Engineer: The target is an ArsR family transcriptional regulator from Methanocalculus, possibly just one domain of it.

Target sequence: MESGVFGTLTPLQDEMVNLLVGVGMKRNVAKVLVFLSELSEASSREIERGTDLRQPEVSIAMRELKEQEWVTFRESKTENKGRPVKIYSIALGLAEITNILEQKKRQEAESQISMINRMRKCIES

Starting minibinder: SKEVKEENREIFLLRQSIKDYLKELPEIDPDNEDYEELIKLAEEAVEARNEAADNGEATVEKLKKIKKMFEKADKKLEKVLKKAKKKAA

Here is the predicted structure of the unmutated complex.
Amino acid sequence: MESGVFGTLTPLQDEMVNLLVGVGMKRNVAKVLVFLSELSEASSREIERGTDLRQPEVSIAMRELKEQEWVTFRESKTENKGRPVKIYSIALGLAEITNILEQKKRQEAESQISMINRMRKCIES
Amino acid sequence: SKEVKEENREIFLLRQSIKDYLKELPEIDPDNEDYEELIKLAEEAVEARNEAADNGEATVEKLKKIKKMFEKADKKLEKVLKKAKKKAA
């Protein structure tokens, strides 16, 4: 019941979160990314509710996503004299982000192999 | 697509509204006779959405049909909750 009515992520989305964590992404960042990737936009409060994360957790995850330029935002107009509200949307799709992650993993693997070769040279000296 | 994402957002908002109603109703009318039926309606909508996603059938037309299921649950909960609030007042 709780995972059905109160949860917002599908089983497929949950699997995607687990895969992203498996390749090194922080879980809260992966949750926010996967949640936003399915929607046209969402406010911070909608993200909190949709991922079941608290406001500080969303704020930290969103800062990381903004630093990567994977999310963007617009400010909504307010007619009730309140502060403009930031409305977030994904700037890169999951397919593009997946390609970036693959490229980073390939580069890391090449760097690690290079370091191993340098260790061999140190041993020979 | 952009249209799929817009339908998903509308479904998300309806789901949040239903979640709020389902939390509030037992607080003001713990023995409400419609509560189990209303949960079942909400669960059917969620299952349809999950099934469409798992099958790769989350087209705009499919999502609009699923959205109508969420709208039905949302409207019925709203009516039941309004009645319960009137009796409690």
């Amino acid at each position: 019941m709780e995972s059905g009515v109160f949860g917002t992520l599908t089983p497929l989305q949950d699997e995607m979160v687990n895969l992203l964590v498996g390749v090194g992404m922080k879980r809260n960042v992966a949750k926010v990314l996967v949640f936003l990737s399915e929607l046209s936009e969402a406010s911070s409060r909608e993200i909190e509710r949709g991922t079941d994360l608290r406001q500080p957790e969303v704020s930290i995850a969103m800062r990381e996503l903004k630093e990567q330029e994977w999310v963007t935002f617009r400010e909504s107009k307010t007619e009730n004299k309140g502060r403009p509200v930031k409305i977030y949307s994904i700037a890169l799709g999951l397919a593009e982000i997946t390609n970036i992650l693959e490229q980073k993993k390939r580069q890391e693997a090449e760097s690690q192999i290079s370091m191993i070769n340098r260790m061999r040279k140190c041993i020979e000296s | 697509s952009k249209e799929v994402k817009e339908e998903n957002r509308e479904i998300f908002l309806l789901r949040q509204s239903i979640k709020d109603y389902l939390k509030e109703l037992p607080e003001i009318d713990p023995d409400n006779e419609d509560y189990e039926e209303l949960i079942k309606l909400a669960e059917e909508a969620v299952e349809a959405r999950n099934e469409a996603a798992d099958n790769g059938e989350a087209t705009v037309e499919k999502l609009k049909k699923i959205k109508k299921m969420f709208e039905k649950a949302d409207k019925k909960l709203e009516k039941v909750l309004k009645k319960a609030k009137k009796k409690a007042a």

Analyst: All structures and outcomes here are computed, with each predicted complex judged at its interface rather than measured.

Engineer: What does I39E do in the binder's second helix?

Analyst: It is predicted to impair binding, so the starting design remains the current lead. Neither isoleucine nor glutamate keeps a steady hold on the target here, and the contacts leave the loss unexplained.

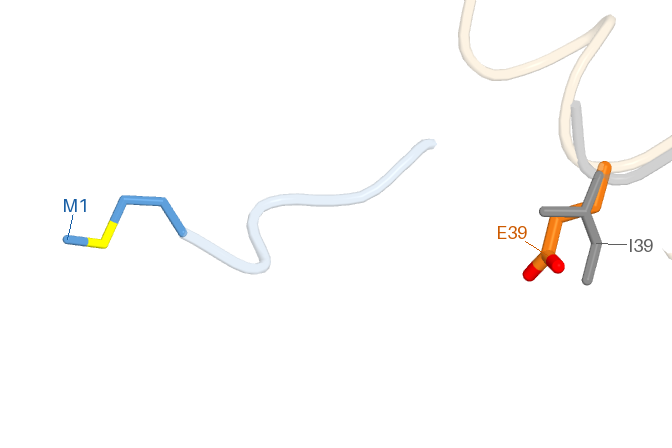
I39E near target M1, with the old side chain gray, the new one orange and target residues blue. Here and below, any dashes link polar atoms that lie close in one sampled model; only those that persist from model to model count as bonds in the text.

Engineer: How about K5L+E6Y, in the first helix?

Analyst: That variant is far inferior by the score. Binder K5 rests against target E38, L39 and S40 and shares a backbone hydrogen bond with S40, while binder E6 only grazes S40. The variant has no reliable placement, and the two changes can't be separated.

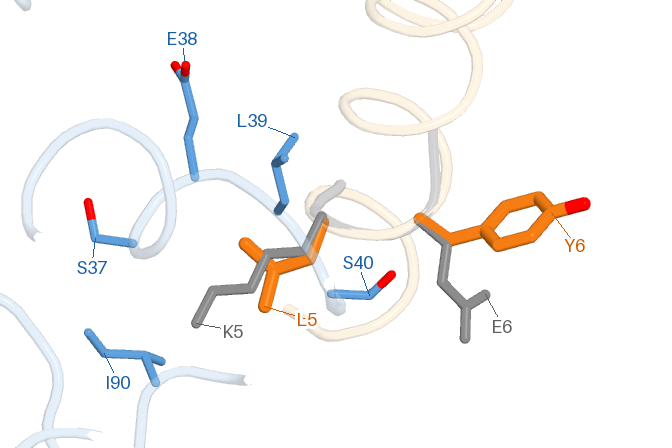
K5L+E6Y with target S37, E38, L39, S40 and I90.

Engineer: And Q16Y, midway along that helix?

Analyst: It is a poorer predicted binder. The glutamine both lies against target R49 and hydrogen-bonds to it. Tyrosine keeps only the packing, although binder K19 gains a hydrogen bond to the backbone of target F6. The rigid ring may fit awkwardly beside the arginine.

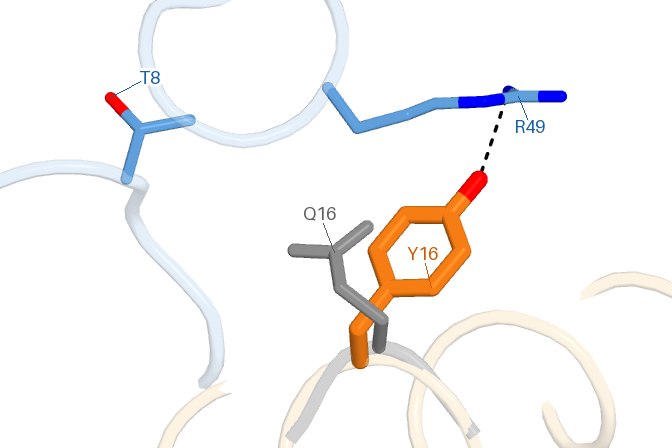
Q16Y with target T8 and R49.

Engineer: What happens with K19P+E43F?

Analyst: Expect a much weaker binder. In the current lead, K19 leans on target F6 and E43, from the second helix, on target V5. The variant finds no dependable position. Proline lacks the backbone NH a helix needs, making it a plausible cause, but neither change is isolated.

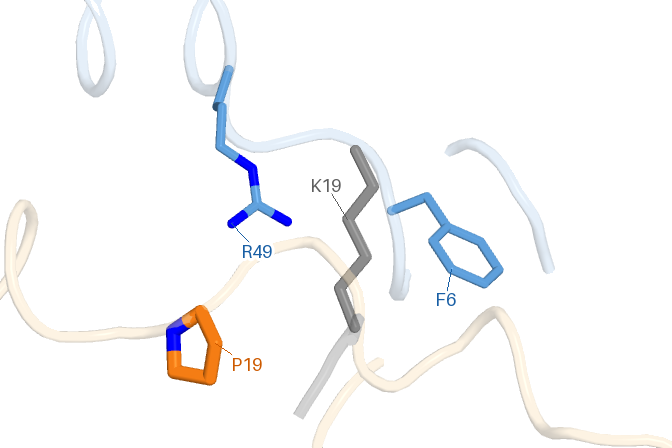
K19P, overlaid on the earlier design's pose, with target F6 and R49.

Engineer: What about Q16M?

Analyst: This is a better predicted binder and becomes the current lead. Methionine keeps the packing against target R49 without glutamine's hydrogen bond. Since tyrosine also gives up that bond, shape probably matters more: a slim, flexible, nonpolar chain can lie along the arginine's hydrocarbon stem.

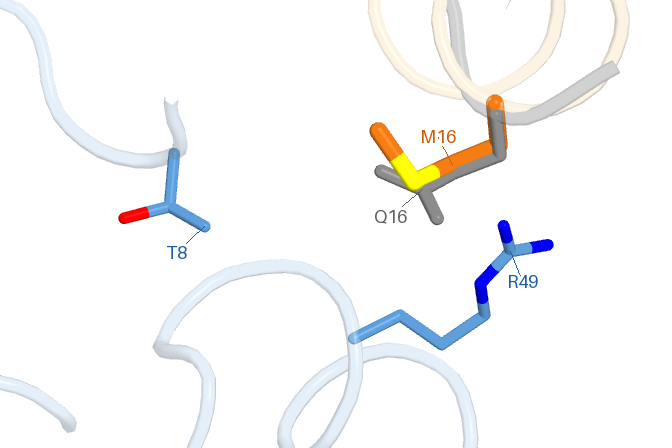
Q16M with target T8 and R49.

Engineer: With M16 in place, how does N8K+E43K fare?

Analyst: It is inferior by the score. Binder N8, in the first helix, hydrogen-bonds to the backbone of target E38, whereas lysine packs against E38 and forms a salt bridge. K43 still touches target V5. Elsewhere, binder K5 loses its bond to target S40, and binder L22 and V46 lose contact with target V5 and G4, respectively.

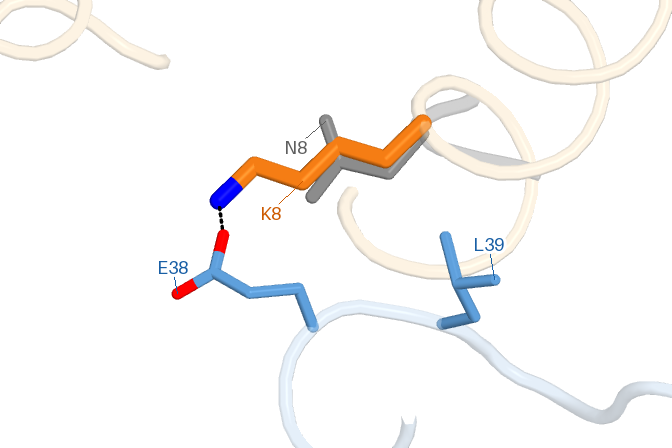
N8K with target E38 and L39.

Engineer: And N8K+Y35F?

Analyst: The pair is predicted to impair binding. K8 again trades the backbone bond for packing and a salt bridge with target E38. Binder Y35, in the second helix, just brushes target F6, and phenylalanine makes no lasting contact. Both N8K variants fall behind, suggesting that asparagine's short, directed bond suits this site, though N8K never appears alone.

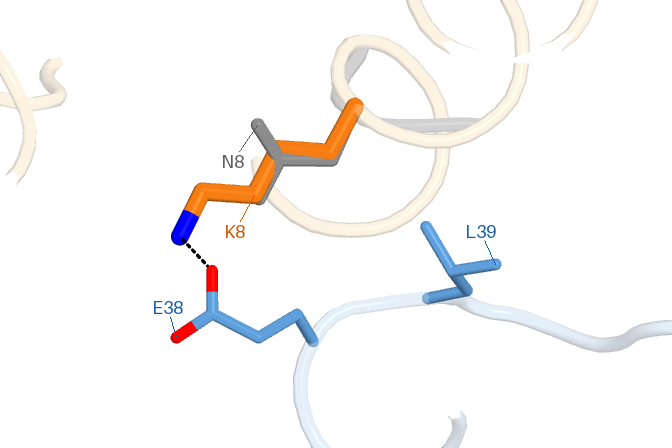
N8K with target E38 and L39.

Engineer: What does D20L do in the first helix?

Analyst: It makes a far poorer predicted binder. Binder D20 forms a salt bridge with target R49, and with leucine the complex cannot be modelled with confidence. The arginine's stem may welcome nonpolar contact, but its charged tip appears to need an acidic partner.

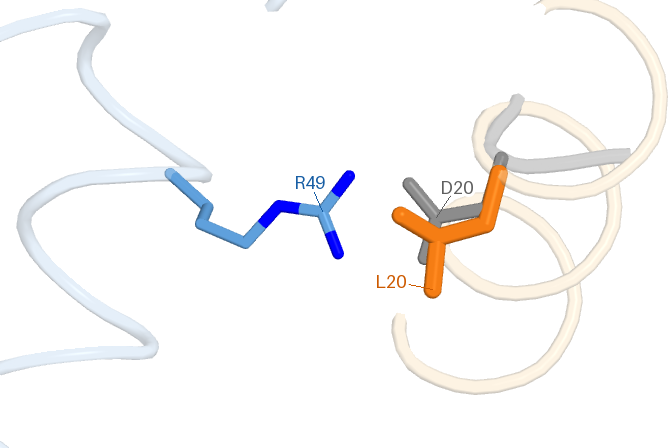
D20L, overlaid on the earlier design's pose, with target R49.

Engineer: How does M16W+D54L compare?

Analyst: By the score, it is greatly inferior. Tryptophan packs on target R49 as methionine does, and binder position 54, in the second helix, only skims target L12 either way. Those contacts don't explain the drop. A ring fitting poorly at 16 would agree with Q16Y, but D54L may contribute.

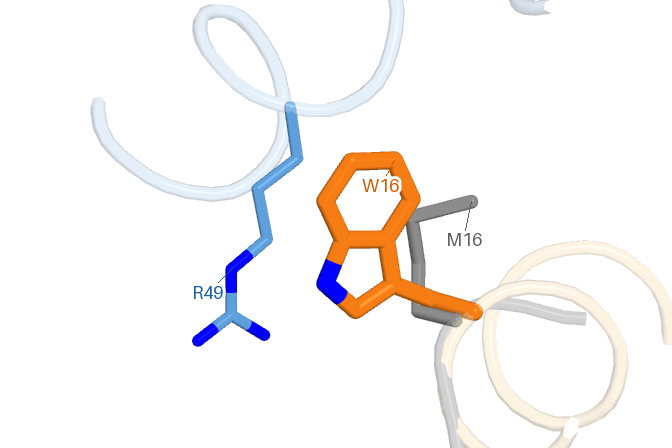
M16W with target R49.

Engineer: What about F12L, in the first helix?

Analyst: That is expected to be a much weaker binder. Binder F12 spans target F35, L39, E46 and G50. Leucine keeps F35 and L39 but contacts T8 and E38 in place of the others. Binder M16 now reaches target F35 and G50, and binder R9 reaches L39, while K5 loses E38, L39 and its bond to S40. The broad ring probably fills this patch in a way that also keeps its neighbors in position.

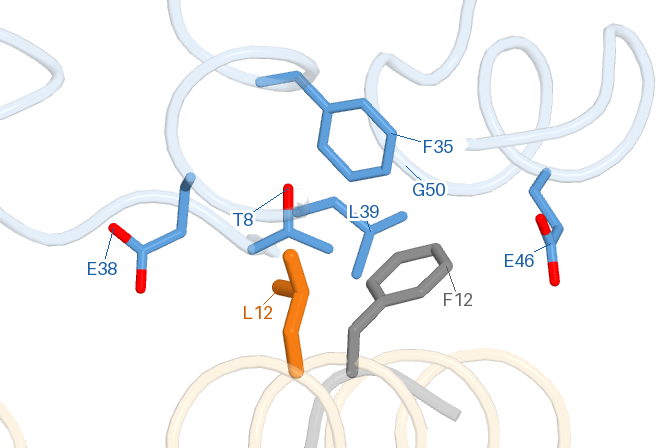
F12L with target T8, F35, E38, L39, E46 and G50.

Engineer: And F12E+M16K?

Analyst: Predicted binding is severely impaired. No credible arrangement replaces the packing of F12 and M16. Either change could be responsible: glutamate would bring negative charge to a partly nonpolar patch beside target E46, and lysine positive charge beside target R49.

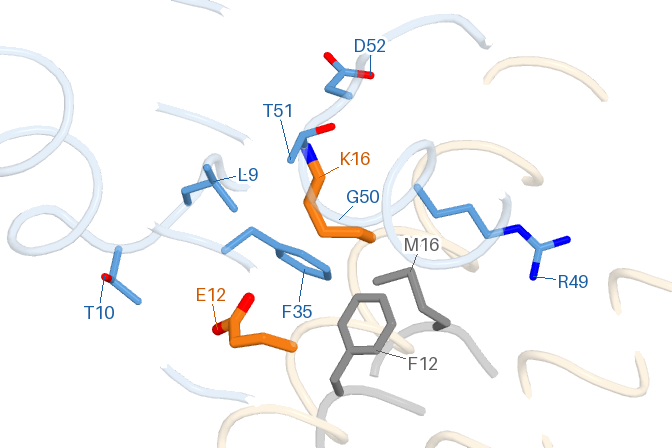
F12E+M16K with target L9, T10, F35, R49, G50, T51 and D52.

Engineer: What comes of K5N+R9P?

Analyst: A far poorer predicted binder results, with its docking uncertain. Besides K5's contacts with target E38 through S40, the changes put at risk binder R9's packing and backbone hydrogen bond at target E41, and its salt bridge to target E46. Proline may also distort the first helix, though its share is unknown.

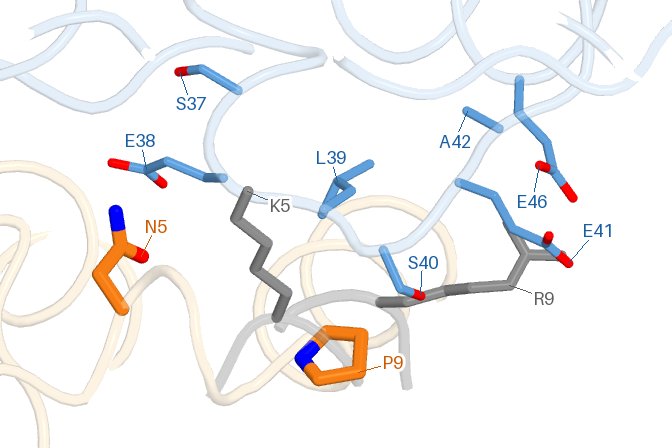
K5N+R9P, overlaid on the earlier design's pose, with target S37 through A42 and E46.

Engineer: How about L13R+V46W, one in each helix?

Analyst: The variant is markedly inferior by the score. Binder L13 hardly meets target E46, while arginine forms a salt bridge with it. Binder V46 sits on target G4 and V5, but tryptophan keeps only V5, and binder L22 loses V5. New contacts from binder R9, R15 and I18 don't compensate. Tryptophan may crowd the target's N-terminal loop, but the arginine could matter too.

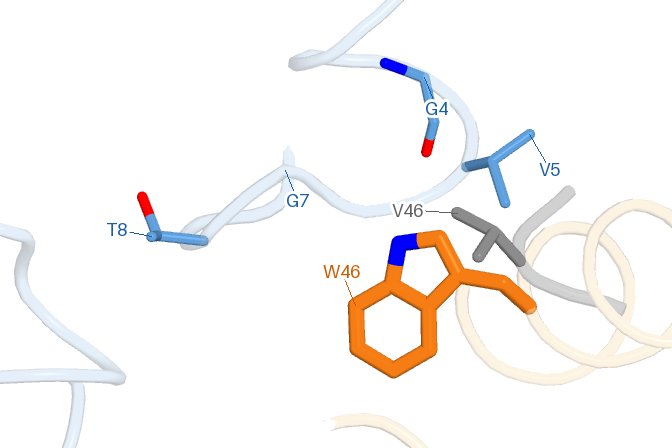
V46W with target G4, V5, G7 and T8.

Engineer: What does R9Y+A53I do?

Analyst: It is expected to be a stronger binder and takes over as the current lead. Y9 gives up arginine's salt bridge and backbone bond, but packs against target E41 and E46 and hydrogen-bonds to E46. In the second helix, A53 scarcely reaches target L12, whereas I53 rests on target T10. Binder D54 gains packing and a hydrogen bond with T10, and binder K19 a salt bridge with target D52. Both helices seem to seat more fully, though neither change can be credited alone.

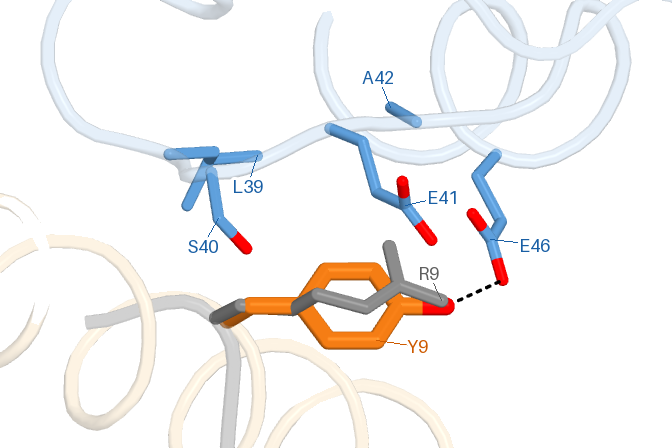
R9Y with target L39, S40, E41, A42 and E46.

Engineer: On that background, what about P26E?

Analyst: It is predicted to impair binding greatly. Binder P26, near the end of the first helix, has no stable target contact, yet the variant cannot be placed reliably. The contacts offer no explanation; perhaps proline helps shape the turn between helices.

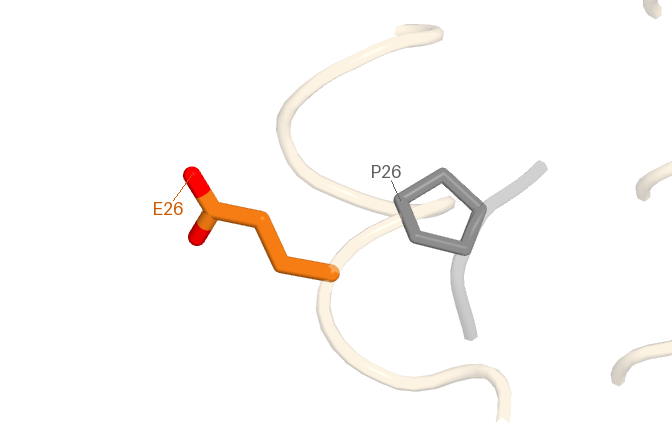
P26E, with no target residue close enough to be drawn.

Engineer: And K19F?

Analyst: This is a much poorer predicted binder. In the current lead, K19 packs on target F6 and forms salt bridges with target E2 and D52. Phenylalanine cannot pair with those acids, which may be why no convincing binding mode emerges.

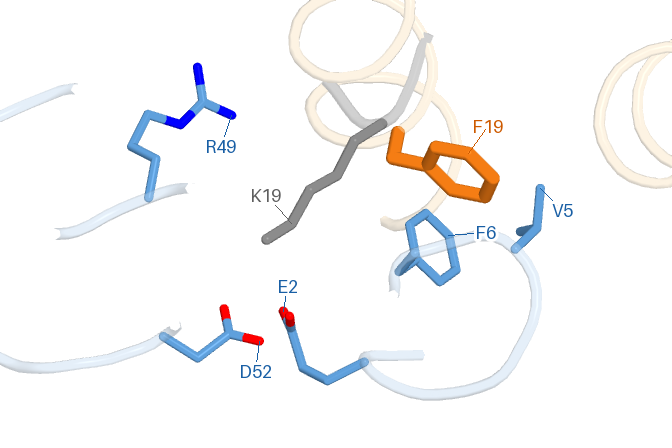
K19F, overlaid on the earlier design's pose, with target E2, V5, F6, R49 and D52.

Engineer: Which design comes out best overall?

Analyst: The one carrying R9Y+Q16M+A53I, which is far superior to the start by the score and has a confidently predicted interface.

Final sequence: SKEVKEENYEIFLLRMSIKDYLKELPEIDPDNEDYEELIKLAEEAVEARNEAIDNGEATVEKLKKIKKMFEKADKKLEKVLKKAKKKAA

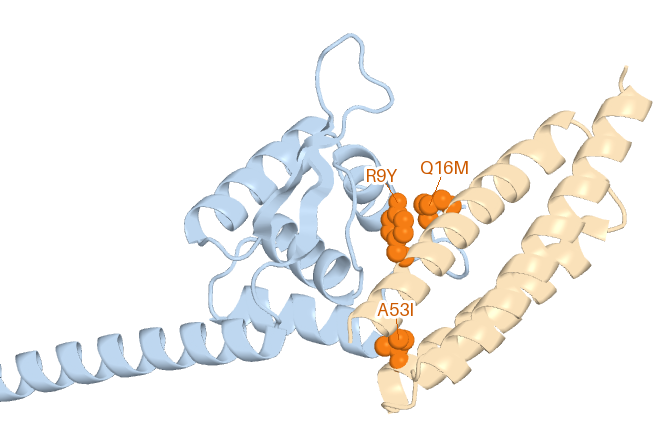
The whole final complex, with the target pale blue, the binder pale orange and side chains differing from the start as orange spheres.

Engineer: What does this target want from a binder?

Analyst: The predictions favor a first helix with a broad aromatic ring at 12, over target F35, E46 and G50, and a flexible nonpolar chain at 16, along target R49. Beside these, they favor an acid at 20 for R49 and a long positive chain at 19 for target E2, F6 and D52. On evidence from paired changes, they also favor keeping K5 and N8 against target E38 through S40, and combining Y9, at target E41 and E46, with I53, at target T10. Binder N50 and D54 help cover target T10 through L12, while L22, E43 and V46 cover target V5.

They disfavor shrinking F12, rings at 16, removing the charge at 19 or 20, and replacing P26 or I39 with glutamate. Less certainly, they argue against prolines within the first helix, bulk at 46, and assuming that an added salt bridge will make up for packing or backbone bonds lost elsewhere.